# Nanobody variants against an archaeal RelE/ParE family toxin

The target was an archaeal type II toxin-antitoxin system RelE/ParE family toxin.

Target sequence: MNYEVHLSSNAYSFLKRLEKGYRTRIIGKLEMLSREPYMKDVKKIAGRKESLFRVRVGPYRILYEVLEEKKVILVIKIDKRSRVYR

Starting nanobody, numbered sequentially along the chain: QVQLVESGGGLVQAGGSLRLSCVVSGSTFVYLRMGWYRQAPGKQRELVAAIGVGGRTSYVDSVKGRFTISKDNAKKTVYLQMNSLKPEDTADYFCNLKLLSPRGLNVWGQGTQVTVSS

Co-folded model of the target and the binder:
């Protein structure tokens, strides 16, 4: 069963500005996550949100939340390593 | 905005072949995947085949080895090559584009009928 993938406005705008090569790679990773949101190469992020994860694509990180009740992956932020965290 | 137009359906005998085409018009900047769905009378629409932006494909088990999804980025067209057709493949076939947007929208074509006679 596939999860729906929803982007925050910030993540969507960032993805639109990326060069085609990295945009394609990031979208490819999002498609893989839609099938397997808990893949071995993702990391669960410690904190208040128990369903918060991140995954790497080259120099970029994808920060996302898994909403299990609705079967949705919410992509919160896409950015370079130093910018994706607080 | 974005429109999908299917073509290539028709009447064919069992064992025959058809090639469906789906032309995307309008500007699509960011999408997750394109796919073909089918719906027989009185049944729910089901996924048949999908192709991601990076070219990864997937198929429902009943069509593996018989159907091939492909795309031509220059022509903004997605194809479904259907070989070894069976009466069970009779359905309306719909092209789908899954957009990556804050709303998570799907775009559908109007469909093309495939009828496989025994």
């Amino acid at each position: 069963m596939n999860y729906e993938v929803h982007l925050s406005s910030n993540a969507y705008s960032f993805l639109k500005r990326l060069e085609k090569g990295y945009r394609t790679r990031i979208i490819g990773k999002l498609e893989m996550l839609s099938r397997e949101p808990y893949m071995k190469d993702v990391k669960k992020i410690a904190g208040r949100k128990e369903s918060l994860f991140r995954v790497r694509v080259g120099p970029y990180r994808i920060l996302y939340e898994v909403l299990e009740e609705k079967k949705v992956i919410l992509v919160i932020k896409i950015d370079k390593r130093s910018r994706v965290y607080r | 905005q974005v429109q999908l137009v299917e073509s290539g359906g028709g009447l064919v005998q069992a064992g025959g072949s058809l090639r469906l085409s789906c032309v995307v018009s309008g500007s699509t900047f960011v999408y997750l995947r394109m796919g073909w769905y089918r719906q027989a009378p009185g049944k729910q629409r089901e996924l048949v085949a999908a192709i991601g932006v990076g070219g990864r494909t997937s198929y429902v088990d009943s069509v593996k080895g018989r159907f091939t999804i492909s795309k031509d980025n220059a022509k903004k067209t997605v194809y479904l090559q259907m070989n070894s057709l069976k009466p069970e493949d009779t359905a309306d076939y719909f092209c789908n584009l899954k957009l990556l947007s804050p709303r998570g929208l799907n775009v559908w074509g109007q469909g093309t009928q495939v009828t496989v006679s025994s």

All structures and binding outcomes described here came from computational prediction, not from measurement.

## Y31F, S101M and P102Y

Nanobody Y31, in CDR1, grazed target I27. In CDR3, S101 brushed target H6, L7 and Y12, and P102 rested against Y12. The variant carrying Y31F, S101M and P102Y was predicted to bind far more weakly than the starting design, which remained the incumbent. No reliable complex emerged. Larger CDR3 side chains may have crowded the target's strand, but no mutation could be singled out.

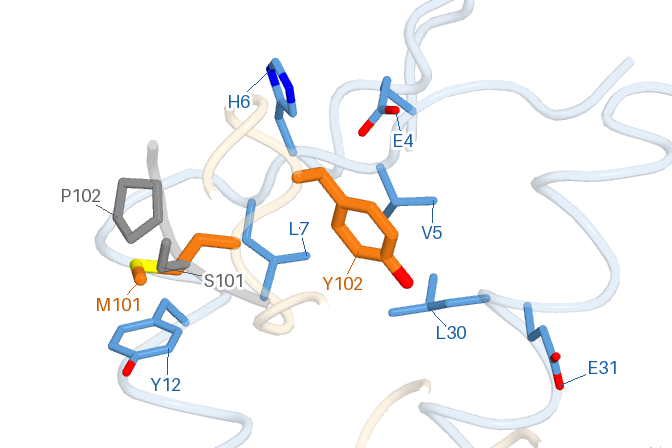
S101M and P102Y overlaid on the earlier pose near target H6, L7 and Y12, with old side chains gray, new ones orange and target residues blue. Dashes in these pictures mark polar contacts in a single prediction; only those that persist from model to model count as bonds in the text.

## L32K, G52A and R56Y

CDR1 residue L32 lay against target V5, L30 and E31. In CDR2, G52 grazed target E31, while R56 formed a salt bridge with E31, contacted M32 and sat near the like-charged R35. Together, L32K, G52A and R56Y were predicted to diminish binding sharply, leaving no dependable pose. Placing lysine's charge against hydrophobic residues was one plausible cost.

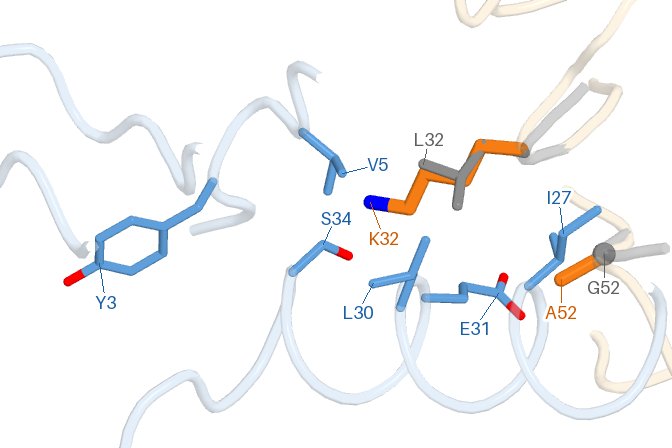
L32K and G52A overlaid on the earlier pose near target V5, L30 and E31.

## V30T, R56Y and L100F

Nanobody V30 (CDR1) contacted target Y12, L15 and I27, R56 paired with target E31, and L100 (CDR3) nestled against target V5, L7 and I27. With V30T, R56Y and L100F, the modelled interaction got weaker and the pose became uncertain. A polar threonine, a lost salt bridge or a bulky phenylalanine could each have contributed.

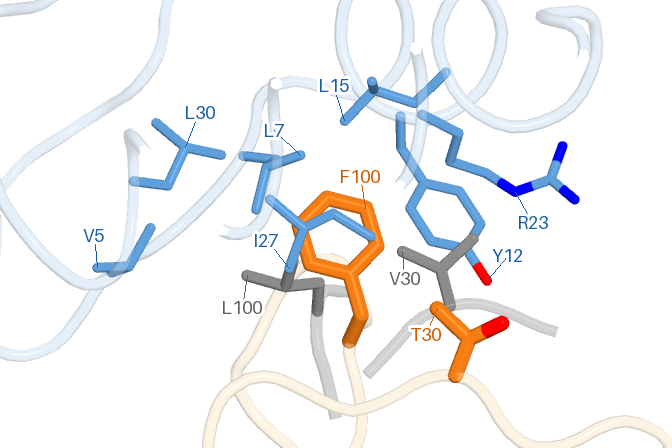
L100F and V30T near target V5, L7, Y12, L15 and I27.

## L32Y

L32Y alone replaced the leucine lying against target V5, L30 and E31. This variant was predicted to bind much worse and could not be placed reliably. The site probably accommodated leucine more readily than a large, rigid ring bearing a hydroxyl.

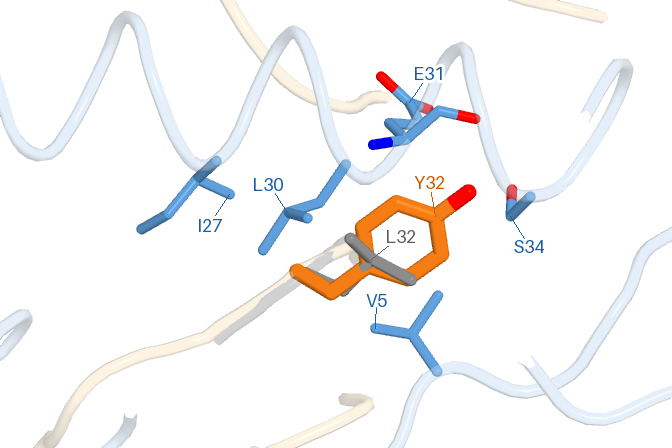
L32Y overlaid on the earlier pose near target V5, L30 and E31.

## V30L

V30L lengthened the CDR1 side chain that contacted target Y12, L15 and I27. It was predicted to boost binding, and the variant became the incumbent. Leucine kept Y12 and L15 and traded I27 for target K16 and R23. Its longer reach likely covered more nonpolar surface, including the hydrocarbon stems of those basic residues.

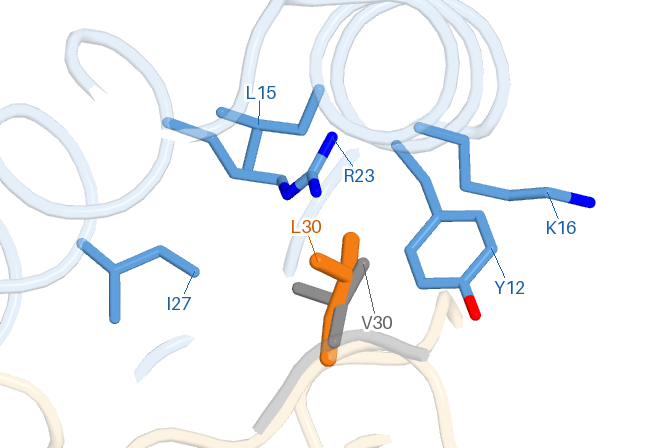
V30L among target Y12, L15, K16, R23 and I27.

## L30V, S58A and L100E

L30V reverted the leucine contacting target Y12, L15, K16 and R23. S58A altered a CDR2 serine that grazed target R35, and L100E replaced the leucine against target V5 and I27. The variant was far inferior by the score and lacked a trustworthy pose. Valine had supported a pose in the starting design, so a carboxylate in the hydrophobic patch was the likelier main cause.

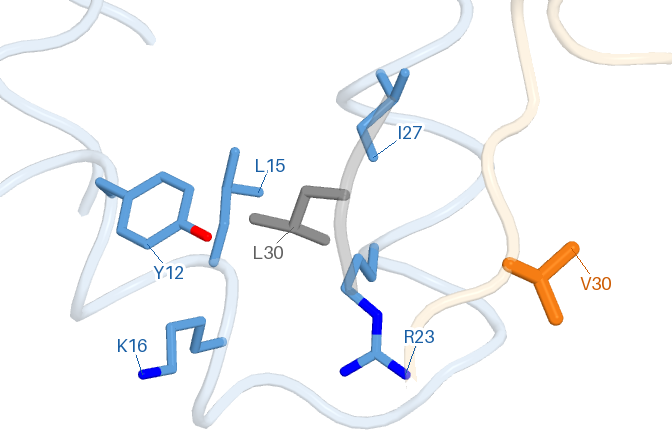
L30V overlaid on the earlier pose near target Y12, L15, K16 and R23.

## S101I, P102L and G104T

In CDR3, S101 brushed target L7 and Y12, P102 leaned on Y12, and G104 skimmed target V5 and H6. S101I, P102L and G104T were together predicted to bind far more weakly, with no reliable complex. Added bulk and the loss of proline's rigidity may have reshaped the loop.

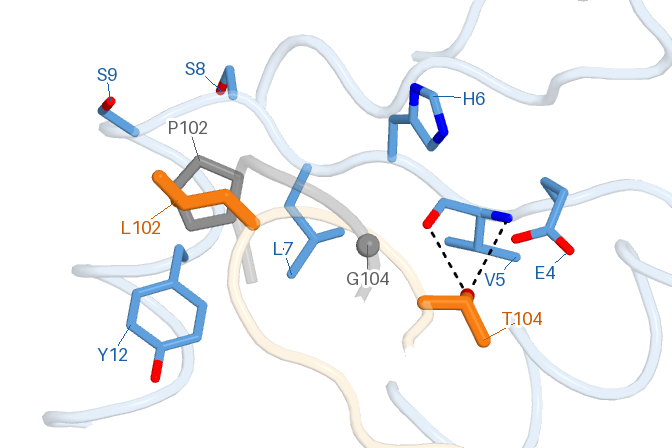
P102L and G104T near target V5, H6, L7 and Y12.

## F29D, S101G and R103I

CDR1 residue F29 had no persistent target contact, S101 brushed target L7 and Y12, and R103 (CDR3) grazed target H6. The modelled interaction got stronger with F29D, S101G and R103I, and all were carried forward. G101 formed a backbone-to-backbone hydrogen bond with target L7, I103 made a backbone hydrogen bond to H6, and nanobody S58 gained a hydrogen bond to target R35. D29 made no lasting contact. CDR3 apparently settled closer to the target's strand, though the individual contributions were not separated.

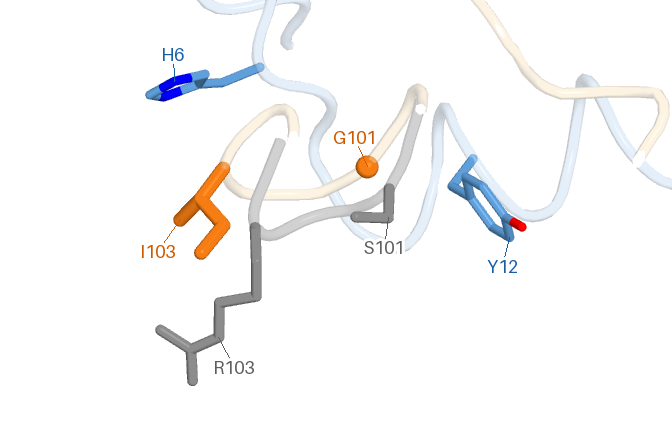
S101G and R103I near target H6 and Y12.

## G104Q

G104Q added a polar side chain where glycine had skimmed target E4, V5 and H6. Predicted binding was essentially unchanged, so the incumbent was kept. Q104 lay against E4 and hydrogen-bonded to the V5 backbone, while its own backbone bonded to H6. However, nanobody K98 lost its salt bridge with target E4, and P102 lost a backbone hydrogen bond to H6. The gains and losses seemed to cancel.

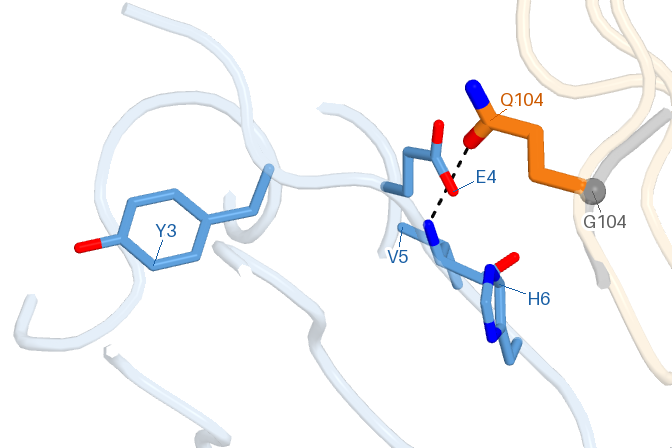
G104Q beside target E4, V5 and H6.

## L30I

L30I exchanged the leucine contacting target Y12, L15, K16 and R23 for its isomer. The variant was predicted to bind worse. Isoleucine no longer reached L15, nanobody L32 parted from target V5, and the P102 bond to target H6 disappeared. Isoleucine branches next to the backbone, as valine does, and this shape probably fitted less well than leucine's.

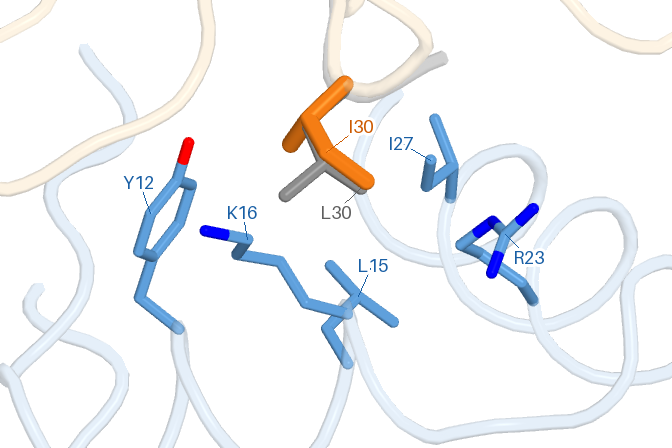
L30I among target Y12, L15, K16 and R23.

## V53I

V53I enlarged a CDR2 side chain resting on target I27. By the score, it was inferior to the incumbent. Isoleucine kept that contact and gained none, while nanobody P102 lost its bond to target H6. The local contacts offered no clear explanation.

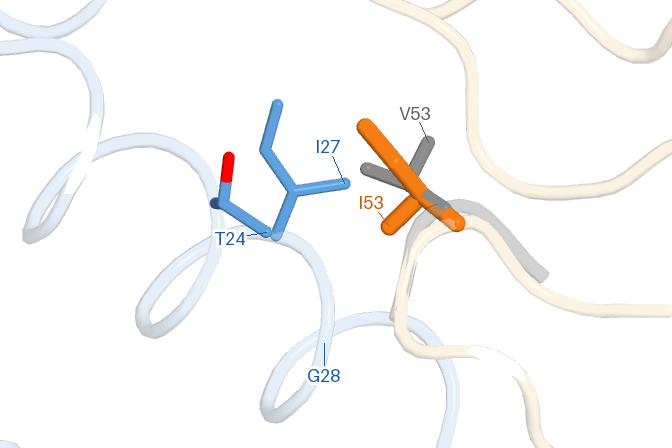
V53I near target T24, I27 and G28.

## R33G, R56Y and I103L

In the incumbent, CDR1 residue R33 formed a salt bridge with target E31 and a hydrogen bond with S34. Both it and R56 sat near the like-charged target R35, and I103 made its backbone bond to target H6. R33G, R56Y and I103L were predicted to diminish binding greatly. Y56 settled against E31 and R35, but G33 made no lasting contact and L103 only grazed H6. The bonds from nanobody S58, K98 and P102 also vanished. Removing the polar anchor at position 33 may have loosened the whole interface.

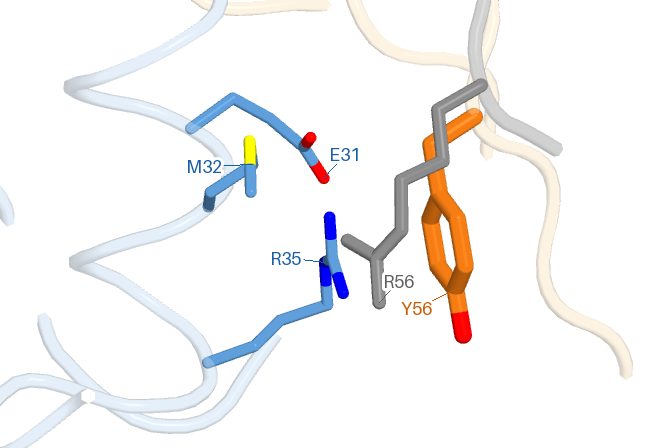
R56Y near target E31, M32 and R35.

## R33N, P102L and G104L

R33N replaced the arginine bonded to target E31 and S34, P102L the proline bonded to target H6, and G104L the glycine skimming E4, V5 and H6. The modelled interaction got much weaker, and no dependable pose was found. Asparagine cannot form a salt bridge and the leucines may have distorted CDR3, but these effects could not be distinguished.

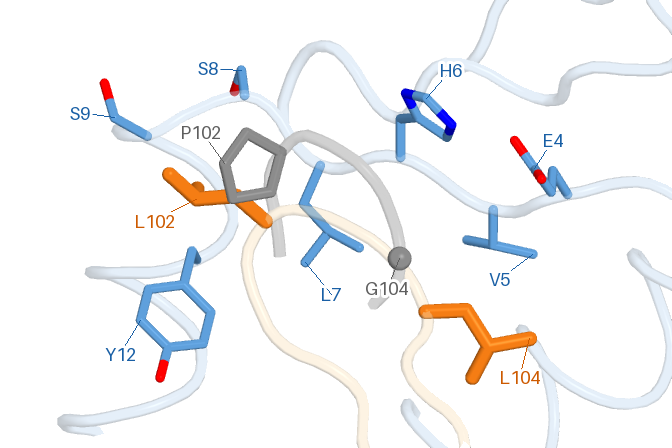
P102L and G104L near target E4, V5 and H6.

## T28V, G54A and G104Q

Neither T28 (CDR1) nor G54 (CDR2) touched the target consistently, and G104 skimmed target E4, V5 and H6. With T28V, G54A and G104Q, the nanobody was predicted to bind more tightly and became the incumbent. V28 made no steady contact, and A54 lightly touched target T24 and G28. Q104 again met E4 and the V5 backbone, and the K98 salt bridge was again lost. Because G104Q alone had been neutral, the gain probably required at least one of the other mutations, perhaps through loop shape.

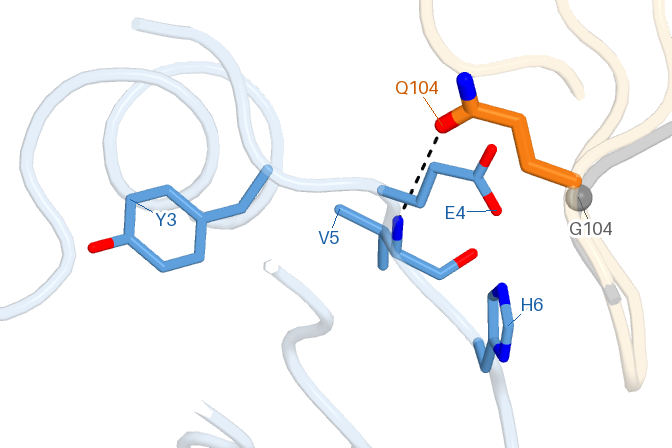
G104Q near target Y3, E4, V5 and H6.

## G101A

G101A added a methyl group to the residue whose backbone bonded to that of target L7. It was predicted to bind more weakly. The hydrogen bond disappeared and alanine only grazed target Y12, although nanobody R56 gained contact with target M32. Glycine probably allowed a close approach or backbone conformation that even a small side chain hindered.

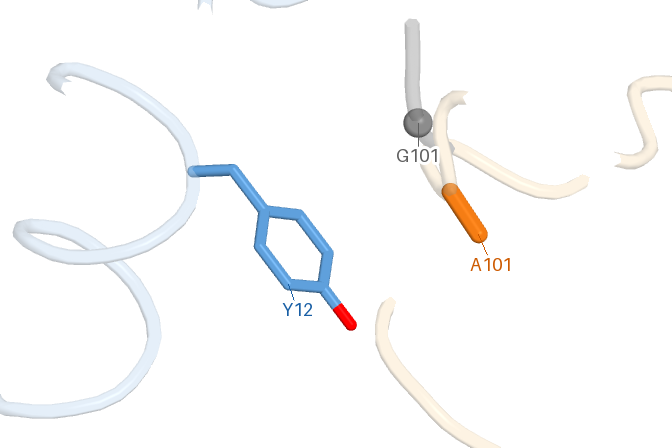
G101A near target Y12.

## D29S, R33E and V53A

By this stage, nanobody D29 had a hydrogen bond with target Y12 and a salt bridge with K16. R33 engaged target E31 and S34, and V53 rested on target T24 and I27. The combination of D29S, R33E and V53A was predicted to diminish binding. S29 merely brushed Y12, and A53 only skimmed I27. E33 paired with target R35 but faced the like charge of E31. The new salt bridge apparently did not repay the lost contacts.

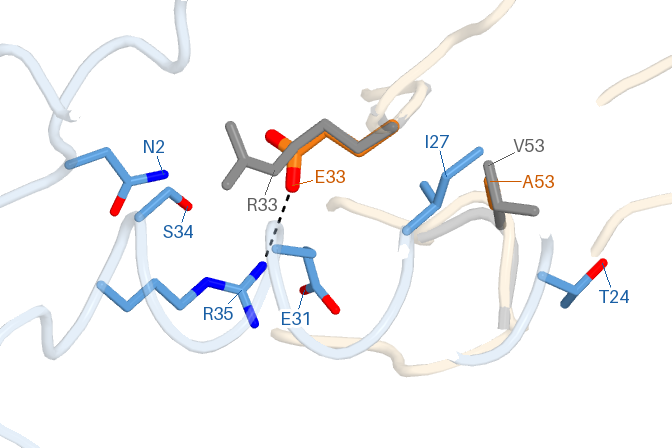
R33E and V53A near target T24, I27, E31 and R35.

## R33H, G101E and I103F

R33H, G101E and I103F altered residues that respectively engaged target E31 and S34, bonded to the L7 backbone, and lay against H6. The variant was predicted to bind far worse. H33 only grazed target E31, E101 only grazed Y12, and F103 had no lasting contact. Nanobody Q104 also let go of target E4 and V5. Disrupting both the helix and strand contacts likely accounted for the size of the drop.

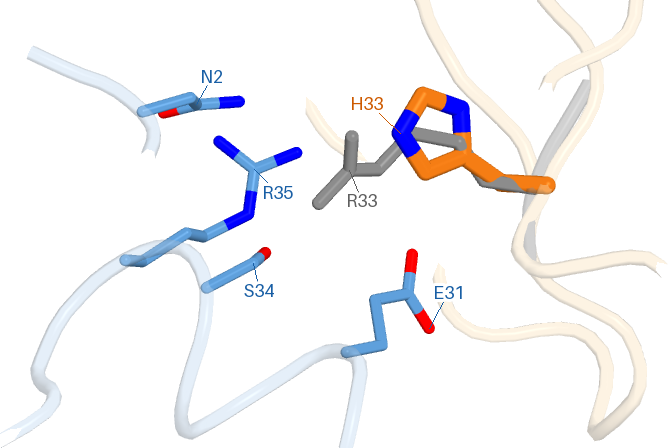
R33H near target E31, S34 and R35.

## L30N, L32G and R56P

Nanobody L30 contacted target Y12, L15, K16 and R23, L32 lay against target V5, L30 and E31, and R56 sat near target R35. L30N, L32G and R56P gave a variant that was far inferior by the score. N30 kept only target Y12, G32 skimmed I27 and E31, and P56 made no steady contact. Nanobody D29 lost its bonds to target Y12 and K16. New backbone hydrogen bonds, from D29 to target R23 and from R33 and V53 to target E31, seemingly could not replace the leucines' hydrophobic packing.

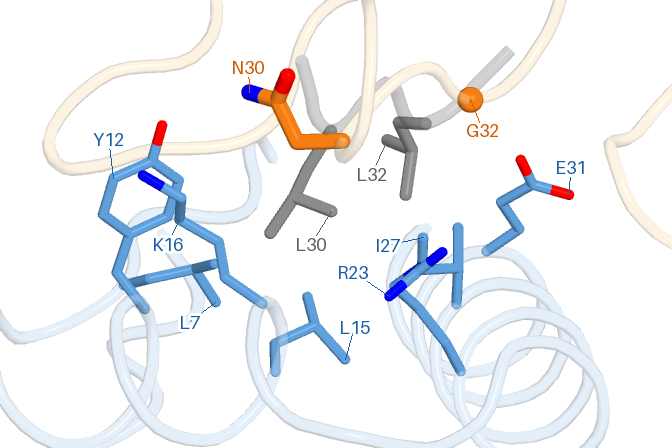
L30N and L32G near target Y12, L15, I27 and E31.

## Final design and target preferences

The best design carried T28V, F29D, V30L, G54A, S101G, R103I and G104Q. It had a confidently modelled interface and was predicted to bind far more tightly than the starting nanobody.

Final sequence: QVQLVESGGGLVQAGGSLRLSCVVSGSVDLYLRMGWYRQAPGKQRELVAAIGVAGRTSYVDSVKGRFTISKDNAKKTVYLQMNSLKPEDTADYFCNLKLLGPIQLNVWGQGTQVTVSS

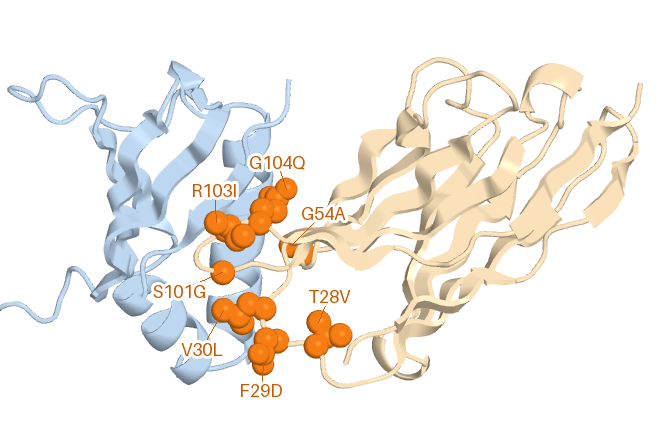
The final complex, with the target pale blue, the nanobody pale orange and side chains differing from the start as orange spheres.

The predictions favored aliphatic side chains on the target's hydrophobic surface. Leucine at nanobody position 30 outperformed valine and isoleucine against target Y12, L15, K16 and R23. Nanobody L32, V53 and L100 covered target V5, L7, T24, I27 and L30. Tyrosine at 32 and isoleucine at 53 each fared worse alone, and variants placing a charge at 32 or 100 fared much worse, although they carried other mutations.

Along the target's strand, the predictions favored a close-lying CDR3, with G101 bonded to the L7 backbone and I103 against H6. Even alanine at 101 was unfavorable, as was every combination that replaced P102. Glutamine at 104 was tolerated but brought no gain alone.

Polar residues completed the favored interface: D29 for target Y12 and K16, R33 for E31 and S34, and S58 for R35. None was tested in isolation, but every variant that replaced R33 was predicted to bind worse.